Designing an antibody against cytidine deaminase

Our target is cytidine deaminase, the enzyme that converts cytidine to uridine. The site we are looking at brings together the very start of its chain, a group of strands with neighbouring loops, and a short helical stretch near the other end.

Here is the target sequence: MIIKLTELARSAHENSYSPYSRFRVGAALLAKSGRIYIGANFENSSFGAGSCAERVALGSALAAGEREFEAICVYADRTVTPCGICRQALSEFGDMAVICAGDDGGRREYMLSELLPAAFSDEALH

And here is the antibody Fv we start from: VH: EVQLVESGGGLVKPGGSLRLSCAASGYNYNTRYSHWVRQAPGKGLEWIGYILTSSGLTHYNEKFKTRFTISVDKAKNSAYLQMNSLRAEDTAVYYCTRFLIFLPSRQYWGQGTLVTVSS VL: DIQMTQSPSSLSASVGDRVTITCRASEDIDEDLAWYQQKPGKVPKLLIYDASILQTGVPSRFSGTGSGTDYTLTISSLQPEDVATYFCQQTGTGTITFGQGTKLEIK

In silico complex, binder last:
């Protein structure tokens, strides 16, 4: 499964629309149903109008009716972890495995909860 | 660190029953699959089944599903293996182990408990 | 049920030798294969998962290859501490099946 997710994420990252940063990112999201959803980042000259690969994959999965996830692979030109916005977006649907890989040959494994520790309590927010 | 401790093994006569326990000290996402695996003396490993600790959903090796039942007590962070109609060939060390099926890199094993089925 | 057949069942080799153990699945398991090492009196230890991914802390002399039904564990240069029984494990079908094991000894 991990190699399959990684290859799908790598293939998706080839289709990135990243003319401004020149940094390509692909994602492959495994739902509990066994279905896999892909995404690639797209950029805009107004940066707020773009989206990361992880949120594109998540959006595709949600549109197909998925609500529960097992893992996401993020493949980029260089091995990176998801950004904070993507960590938060994914965390809405519970914990999952996060596999990070890149053209540099790097590979790292996390749980999403390790990258975005448990939500603060009401007392932590006072 | 998650640690698993099996208990409840011992000597039992053929046709008897035995309940094994697996107490876990700790929890994380990797521990939501609780498996039972056995190893007869001088033999290989044999998977019995798993339970999802969150939902109680089970999957069994078909060989065992009529005689063996896996359950969980979430309050005690414990999983159980109920073995009925025991036979001599059920003599083995029984392990509890916890790992995600699709990402087994973070796995935990107990030390095993011996079950001997003998007249 | 998927059957996993390991070959050979036992093996004797010298320190420094290249050792190869094979595992054959009765059907395609889509690289959802792990390799375990078990020393006498010890619990099994994961070496390799997803056919080729080396577990953290496992020496680089261990490697895995294969696809479909045929998988191979290789020890590039056998060391004295590698004396153990080795098992393959499939997870590709929602059930789990171990191979029967390969006992590795030093000559």
């Amino acid at each position: 499964m991990i190699i399959k997710l990684t290859e799908l994420a790598r293939s998706a990252h080839e289709n990135s629309y990243s003319p401004y940063s020149r940094f390509r990112v692909g994602a492959a999201l495994l739902a509990k149903s066994g279905r896999i959803y892909i995404g690639a980042n797209f950029e805009n000259s107004s940066f707020g109008a773009g989206s990361c690969a992880e949120r594109v994959a998540l959006g595709s999965a949600l549109a197909a009716g998925e609500r529960e996830f097992e893992a996401i692979c993020v493949y980029a030109d260089r091995t990176v972890t998801p950004c904070g916005i993507c960590r938060q977006a994914l965390s809405e649907f519970g914990d999952m495995a996060v596999i990070c890989a890149g053209d540099d040959g790097g590979r790292r494994e996390y749980m999403l909860s390790e990258l975005l520790p448990a939500a603060f309590s009401d007392e932590a927010l006072h | 660190e998650v640690q698993l401790v099996e208990s409840g093994g011992g000597l039992v006569k053929p046709g008897g029953s035995l309940r094994l326990s697996c107490a876990a000290s700790g929890y994380n996402y990797n521990t939501r699959y609780s498996h039972w695996v056995r190893q007869a003396p001088g033999k290989g490993l044999e998977w019995i089944g798993y339970i999802l600790t969150s939902s109680g959903l089970t999957h069994y090796n078909e060989k065992f599903k009529t005689r063996f039942t896996i359950s969980v007590d979430k309050a005690k962070n414990s999983a159980y293996l109920q073995m009925n109609s025991l036979r001599a060939e059920d003599t083995a060390v029984y392990y509890c182990t916890r790992f995600l099926i699709f990402l087994p890199s973070r796995q935990y094993w107990g030390q095993g408990t011996l079950v001997t089925v003998s007249s | 049920d998927i059957q996993m057949t390991q070959s050979p069942s036992s093996l004797s080799a010298s320190v420094g030798d290249r050792v190869t153990i094979t595992c054959r699945a009765s059907e395609d398991i889509d690289e959802d294969l792990a390799w375990y090492q078990q020393k006498p009196g010890k619990v099994p230890k994961l070496l390799i998962y997803d056919a080729s991914i080396l577990q953290t802390g496992v020496p680089s002399r261990f490697s895995g290859t294969g696809s479909g039904t045929d998988y191979t564990l290789t020890i590039s240069s056998l060391q004295p501490e590698d004396v153990a029984t080795y098992f393959c494990q499939q997870t590709g079908t929602g059930t789990i099946t171990f191979g029967q094991g390969t006992k590795l000894e030093i000559k």

Every structure we discuss is a computer model, and every change in binding is a prediction rather than a laboratory measurement. Antibody residues carry the label VH or VL and are numbered sequentially along each chain, while unlabelled residues belong to the target. In the starting model, VL lies against M1, I2 and I3, and VH reaches across E70, A97, E109, M111 and E114. Each design is compared with the parent sequence, meaning the best one so far.

We begin with VL Y49R, which is predicted to be severely damaging. The original framework tyrosine rests against I2 and E109 and forms a hydrogen bond with E109. Arginine might seem a natural partner for that glutamate, yet the model finds no reliable way to place the complex. A plausible reading is that a flexible, charged chain cannot stand in for a flat ring beside I2.

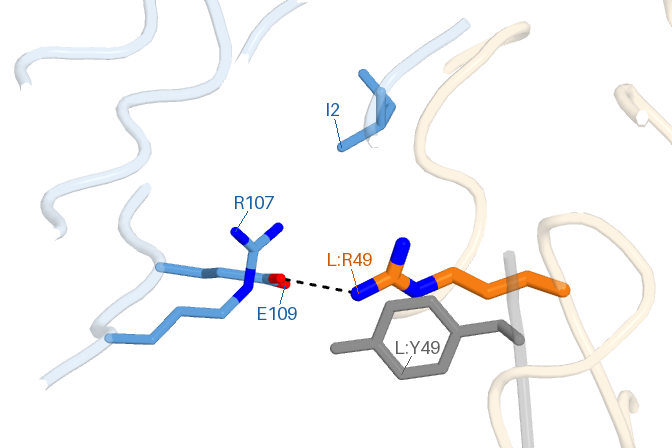
VL Y49R is shown with target I2, R107 and E109, with the old side chain in gray, the new one in orange and target residues in blue. Here and below, any dashes link polar atoms that lie close in one sampled model; the description keeps to bonds found in a majority of the models.

For VH R106N, the prediction is also one of severe damage. This CDR-H3 arginine makes a salt bridge with E114, and asparagine has neither its charge nor its reach. The resulting pose is too uncertain to interpret, so the loss of that bridge is a likely explanation and no more.

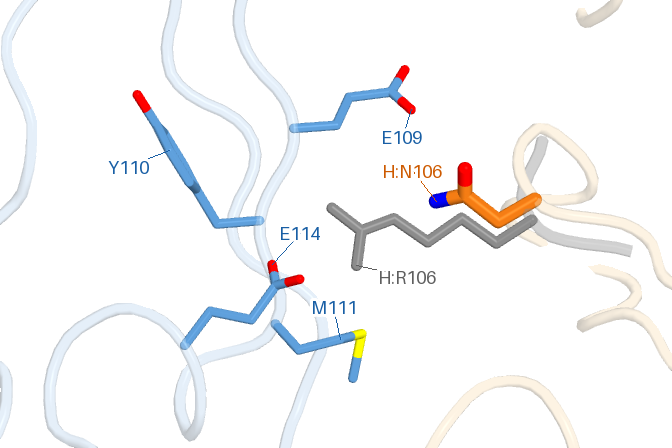
VH R106N is shown with target E109, Y110, M111 and E114.

Combining VH F102S with VL D50G is predicted to be damaging. In the parent sequence, VH F102 covers E70, A71 and A97, while VL D50 hydrogen bonds to the backbone of M1, I2 and I3. Both replacements remove much of a side chain, and no dependable pose emerges. We cannot divide the blame between them.

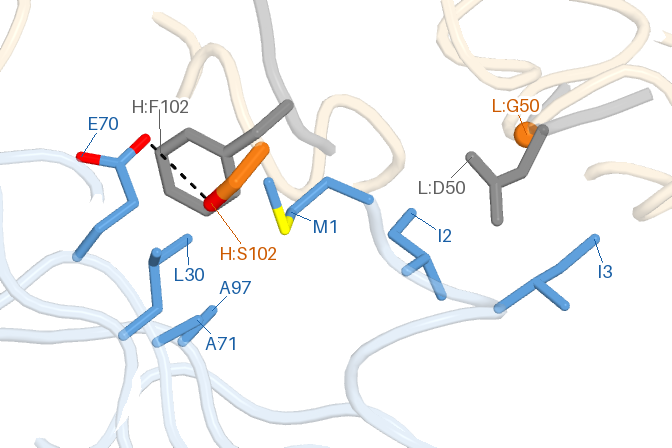
VH F102S and VL D50G are shown with target M1, I2, I3, E70, A71 and A97.

Now take VH L52D, a mutation predicted to be advantageous. The leucine in CDR-H2 has no consistent contact with the target, whereas aspartate forms a salt bridge with K32. That lysine also lies near VH R32, so a negative charge may ease the repulsion between them. Elsewhere, VH L103 gains contact with A97, and VL Y49 hydrogen bonds to R107. This design becomes the parent sequence.

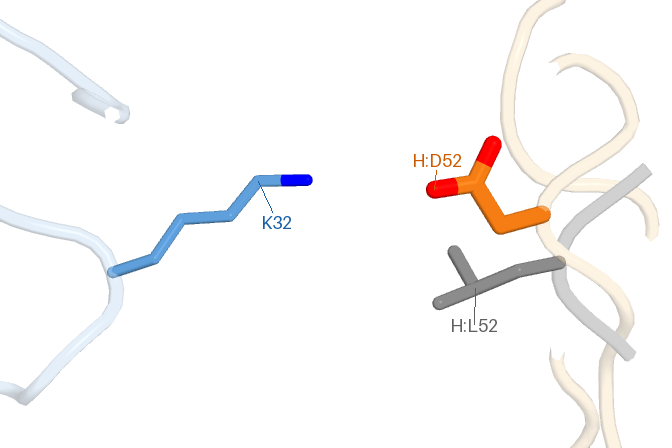
VH L52D is shown with target K32.

VL I53L is predicted to be tolerated, with essentially no change. Both isoleucine and leucine sit against I2, I3 and R107 from CDR-L2, so the exact branching of the hydrocarbon seems to matter little. With nothing gained, we keep isoleucine.

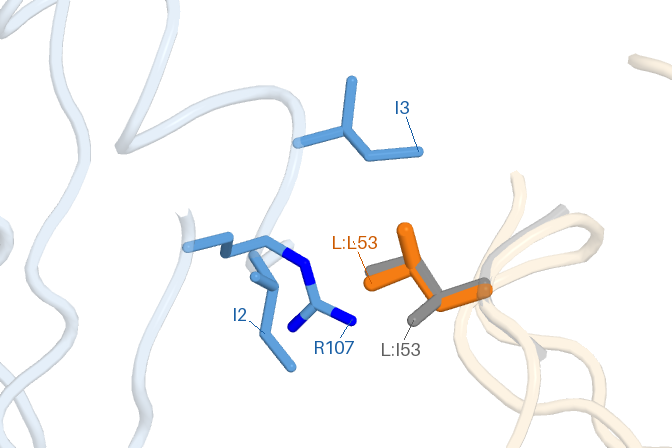
VL I53L is shown with target I2, I3 and R107.

The pair VL D30N and VL D32Q comes out as damaging in the prediction. In CDR-L1, VL D30 forms a salt bridge with K4, and VL D32 lies against M1 and hydrogen bonds to its backbone. The neutral amides only graze M1. This end of the target appears to suit acidic partners, although the design does not tell us which aspartate matters more.

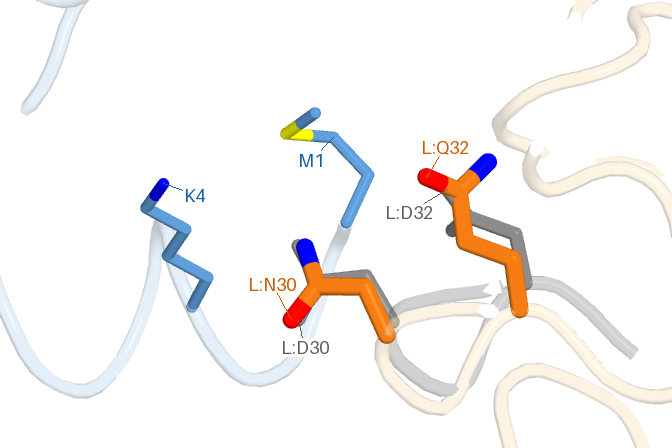
VL D30N and VL D32Q are shown with target M1 and K4.

With VL S52N, we again have a mutation predicted to be damaging. Serine and asparagine both just brush I3, so the local contacts do not explain it. The differences lie elsewhere: VH L103 leaves A97, the VL D30 bridge to K4 breaks, and VL Y49 loses its hydrogen bond to R107. The larger side chain may shift how the antibody sits.

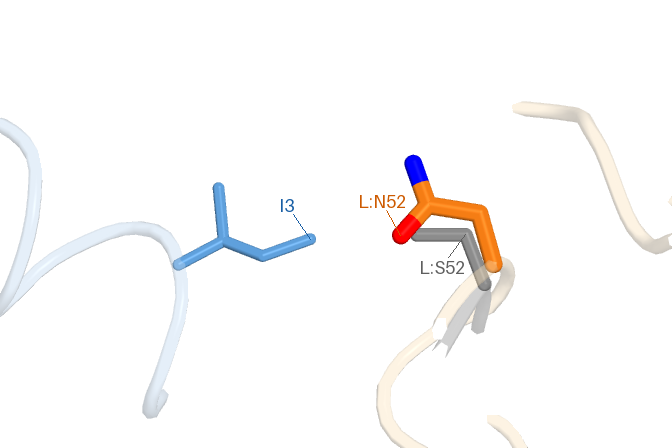
VL S52N is shown with target I3.

VH R106Q is predicted to be damaging. By now the arginine both pairs with E114 and hydrogen bonds to the backbone of E109, while glutamine holds no lasting contact at all. Two neutral amides have fared poorly here, which suggests that the position needs length and positive charge.

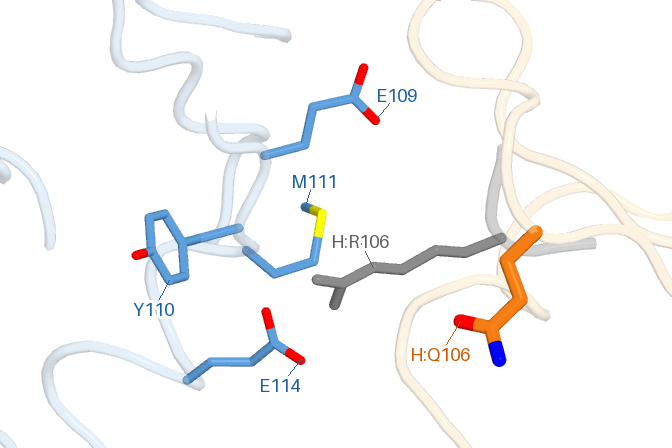
VH R106Q is shown with target E109, Y110, M111 and E114.

Next comes VL D50M, predicted to be very damaging. Methionine still lies against I2 and I3, but it cannot reproduce the aspartate's hydrogen bonds to the backbone of M1, I2 and I3. VH F102 gains contact with I2, while VL Y49 loses its hold on I2 and R107, and VL D30 its bridge to K4. Notice that hydrophobic target residues can call for a polar partner. The first turn of a helix exposes backbone NH groups, and a carboxylate is well suited to capping them.

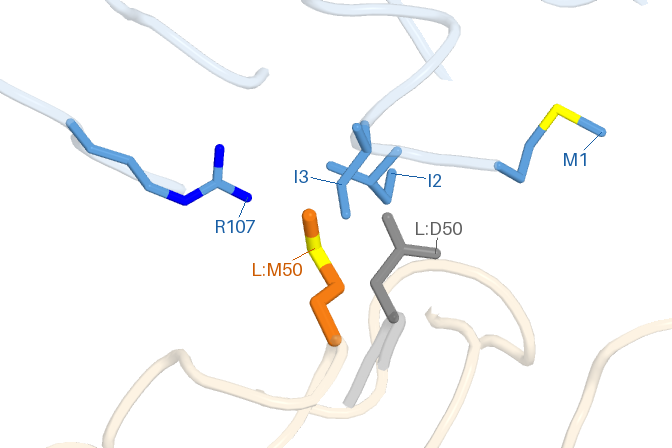
VL D50M is shown with target M1, I2, I3 and R107.

Together, VH Y29F and VH F102I are predicted to be advantageous. The CDR-H1 tyrosine hydrogen bonds to the backbone of D95 and rests on D95, M96 and M111, whereas phenylalanine makes no persistent contact. In CDR-H3, VH F102 lies on E70, A71 and A97, and its replacement lies on M1, L30 and A71. Isoleucine may fit that hydrophobic patch better, but neither mutation is tested alone, so the credit stays with the pair. Both enter the parent sequence.

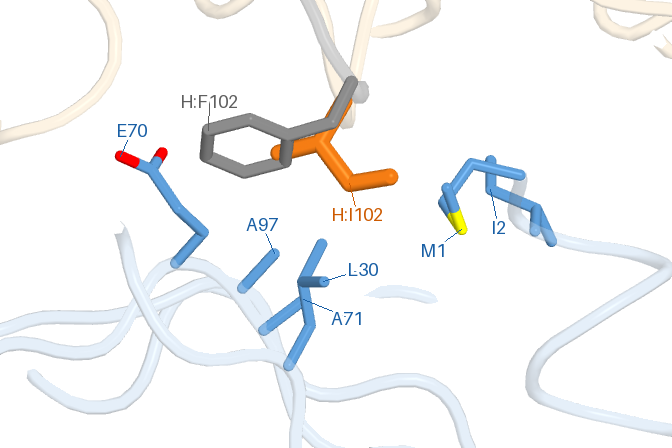
VH F102I is shown with target M1, L30, E70, A71 and A97.

The prediction for VH L103F with VH S105M is that they are damaging. Phenylalanine keeps the leucine's contacts with A97 and E109 and adds Y110 and M111. Methionine, however, only leans on E109 where serine made a hydrogen bond, and VL Y49 stops packing against that glutamate. Either mutation could be responsible, and evidently touching more of the target is no guarantee of a better design.

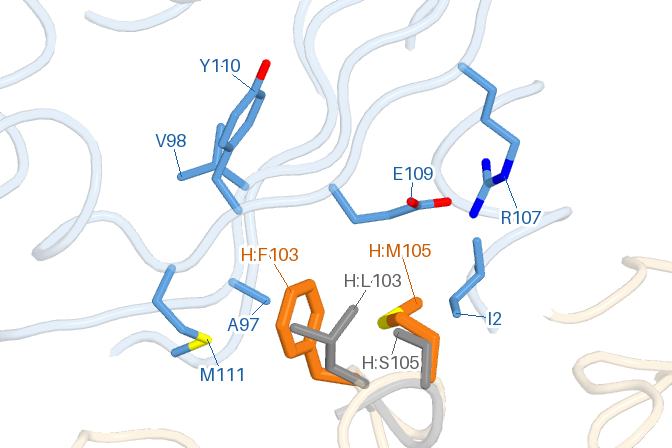
VH L103F and VH S105M are shown with target A97, E109, Y110 and M111.

On its own, VH S105R is predicted to be damaging. In place of the serine's hydrogen bond, arginine lies along E109, forms a salt bridge with it and bonds to its backbone. Meanwhile, the neighbouring VH R106 loses its own bond to that backbone. The two arginines may be competing, and a small hydroxyl seems to serve E109 without crowding its neighbours.

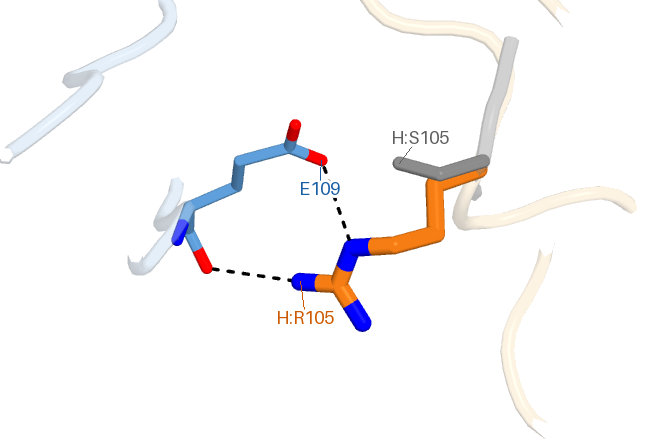
VH S105R is shown with target E109.

Moving to CDR-H1, VH N28I is predicted to be tolerated, leaving us about where we were. Neither side chain engages the target consistently. VH F29 picks up a contact with E114, to no clear benefit, and the parent sequence stays as it is.

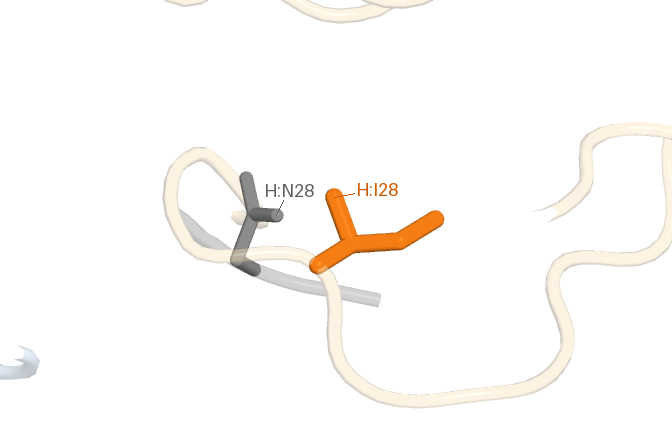
VH N28I is shown, with no target residue near enough to draw.

Little changes with VH Y33L, which is also predicted to be tolerated. Tyrosine only skims E70, and leucine has no regular partner. There seems to be little to lose here in this parent sequence, and we retain tyrosine.

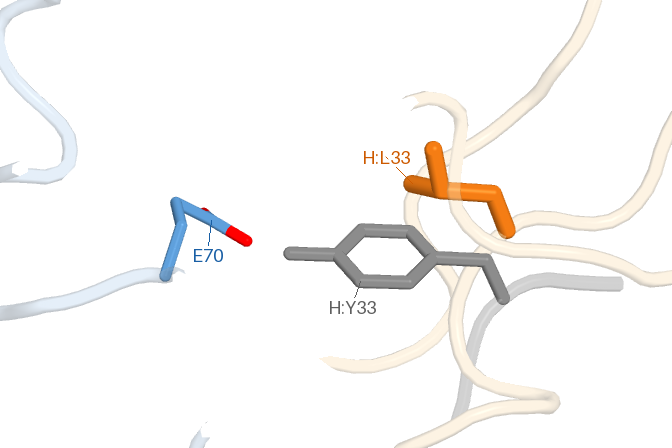
VH Y33L is shown with target E70.

VH F99G is predicted to be advantageous. Neither residue makes a stable contact with the target, so the effect is presumably indirect. Removing a bulky ring near the base of CDR-H3 may let the loop settle differently: VH L103 gains Y110 and M111, while VH L100 leaves M111 and VH I102 leaves L30. We carry glycine forward into the parent sequence.

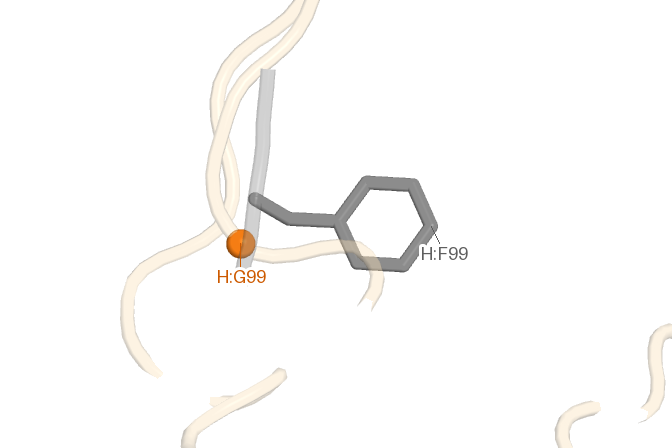
VH F99G is shown, with no target residue near enough to draw.

At VL I53Q, the predicted effect is severely damaging. Isoleucine contacts I2, I3 and R107, but glutamine keeps only I3. VH P104 moves against I2, and VL Y49 loses both its packing and its hydrogen bond with E109. Since leucine is tolerated here, the position probably needs a hydrophobic side chain, which may also support the nearby tyrosine.

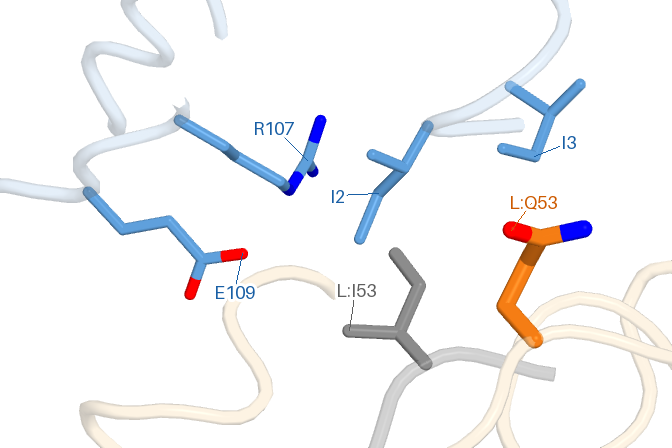
VL I53Q is shown with target I2, I3, R107 and E109.

VH N28I combined with VH L100N is predicted to be damaging. VH position 28 stays clear of the target, while VH N100 meets M111, which the leucine does not consistently touch. VH L103 loses Y110 and M111, VH I102 trades E70 for L30, VH N30 reaches S113, and VH D52 comes near the like charge of E68. Suspicion falls on VH L100N, though VH N28I was tolerated alone only in an earlier parent sequence.

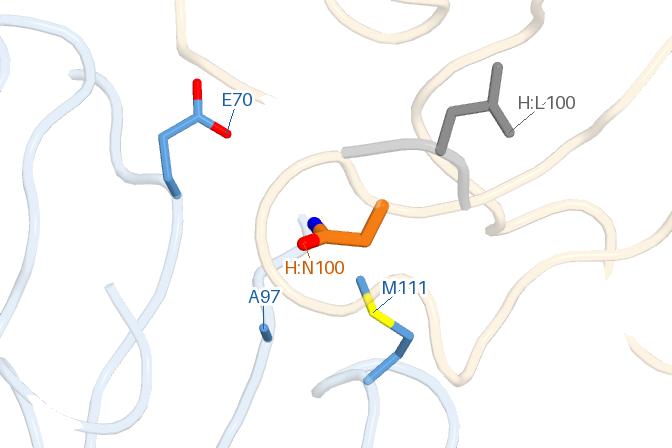
VH L100N is shown with target E70, A97 and M111, with the old binder laid onto the new pose.

The best design overall therefore carries VH Y29F, VH L52D, VH F99G and VH F102I, with VL unchanged. It is predicted to be far better than the start, with moderate confidence in the modelled interface.

Here is its sequence: VH: EVQLVESGGGLVKPGGSLRLSCAASGYNFNTRYSHWVRQAPGKGLEWIGYIDTSSGLTHYNEKFKTRFTISVDKAKNSAYLQMNSLRAEDTAVYYCTRGLIILPSRQYWGQGTLVTVSS VL: DIQMTQSPSSLSASVGDRVTITCRASEDIDEDLAWYQQKPGKVPKLLIYDASILQTGVPSRFSGTGSGTDYTLTISSLQPEDVATYFCQQTGTGTITFGQGTKLEIK

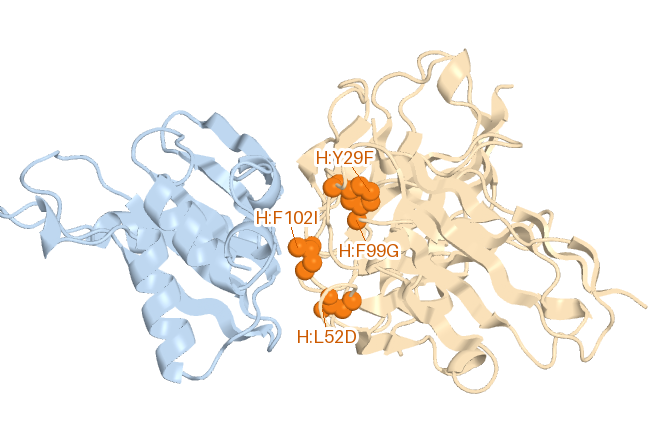
The whole final complex is shown with the target in pale blue, the binder in pale orange and side chains that differ from the start as orange spheres.

So what does this target want? At its N-terminus, the predictions favor aspartate at VL 50 for the exposed backbone, aspartates at VL 30 and VL 32 for K4 and M1, tyrosine at VL 49 for I2 and E109, and isoleucine or leucine at VL 53. On VH, they favor aspartate at 52 for K32, a small serine at 105 for E109, and arginine at 106 for E114. The best model also has VH R32 and VH Y33 engaging E70, the hydrophobic VH I102 against E70, and VH L103 across A97 and E109 to M111, with glycine at VH 99 possibly helping to position the loop.

The predictions argue against neutralizing the paired charges, putting a hydrophobic side chain at VL 50 or a polar one at VL 53, enlarging VL S52, and adding arginine at VL 49 or VH 105 simply because a glutamate is nearby.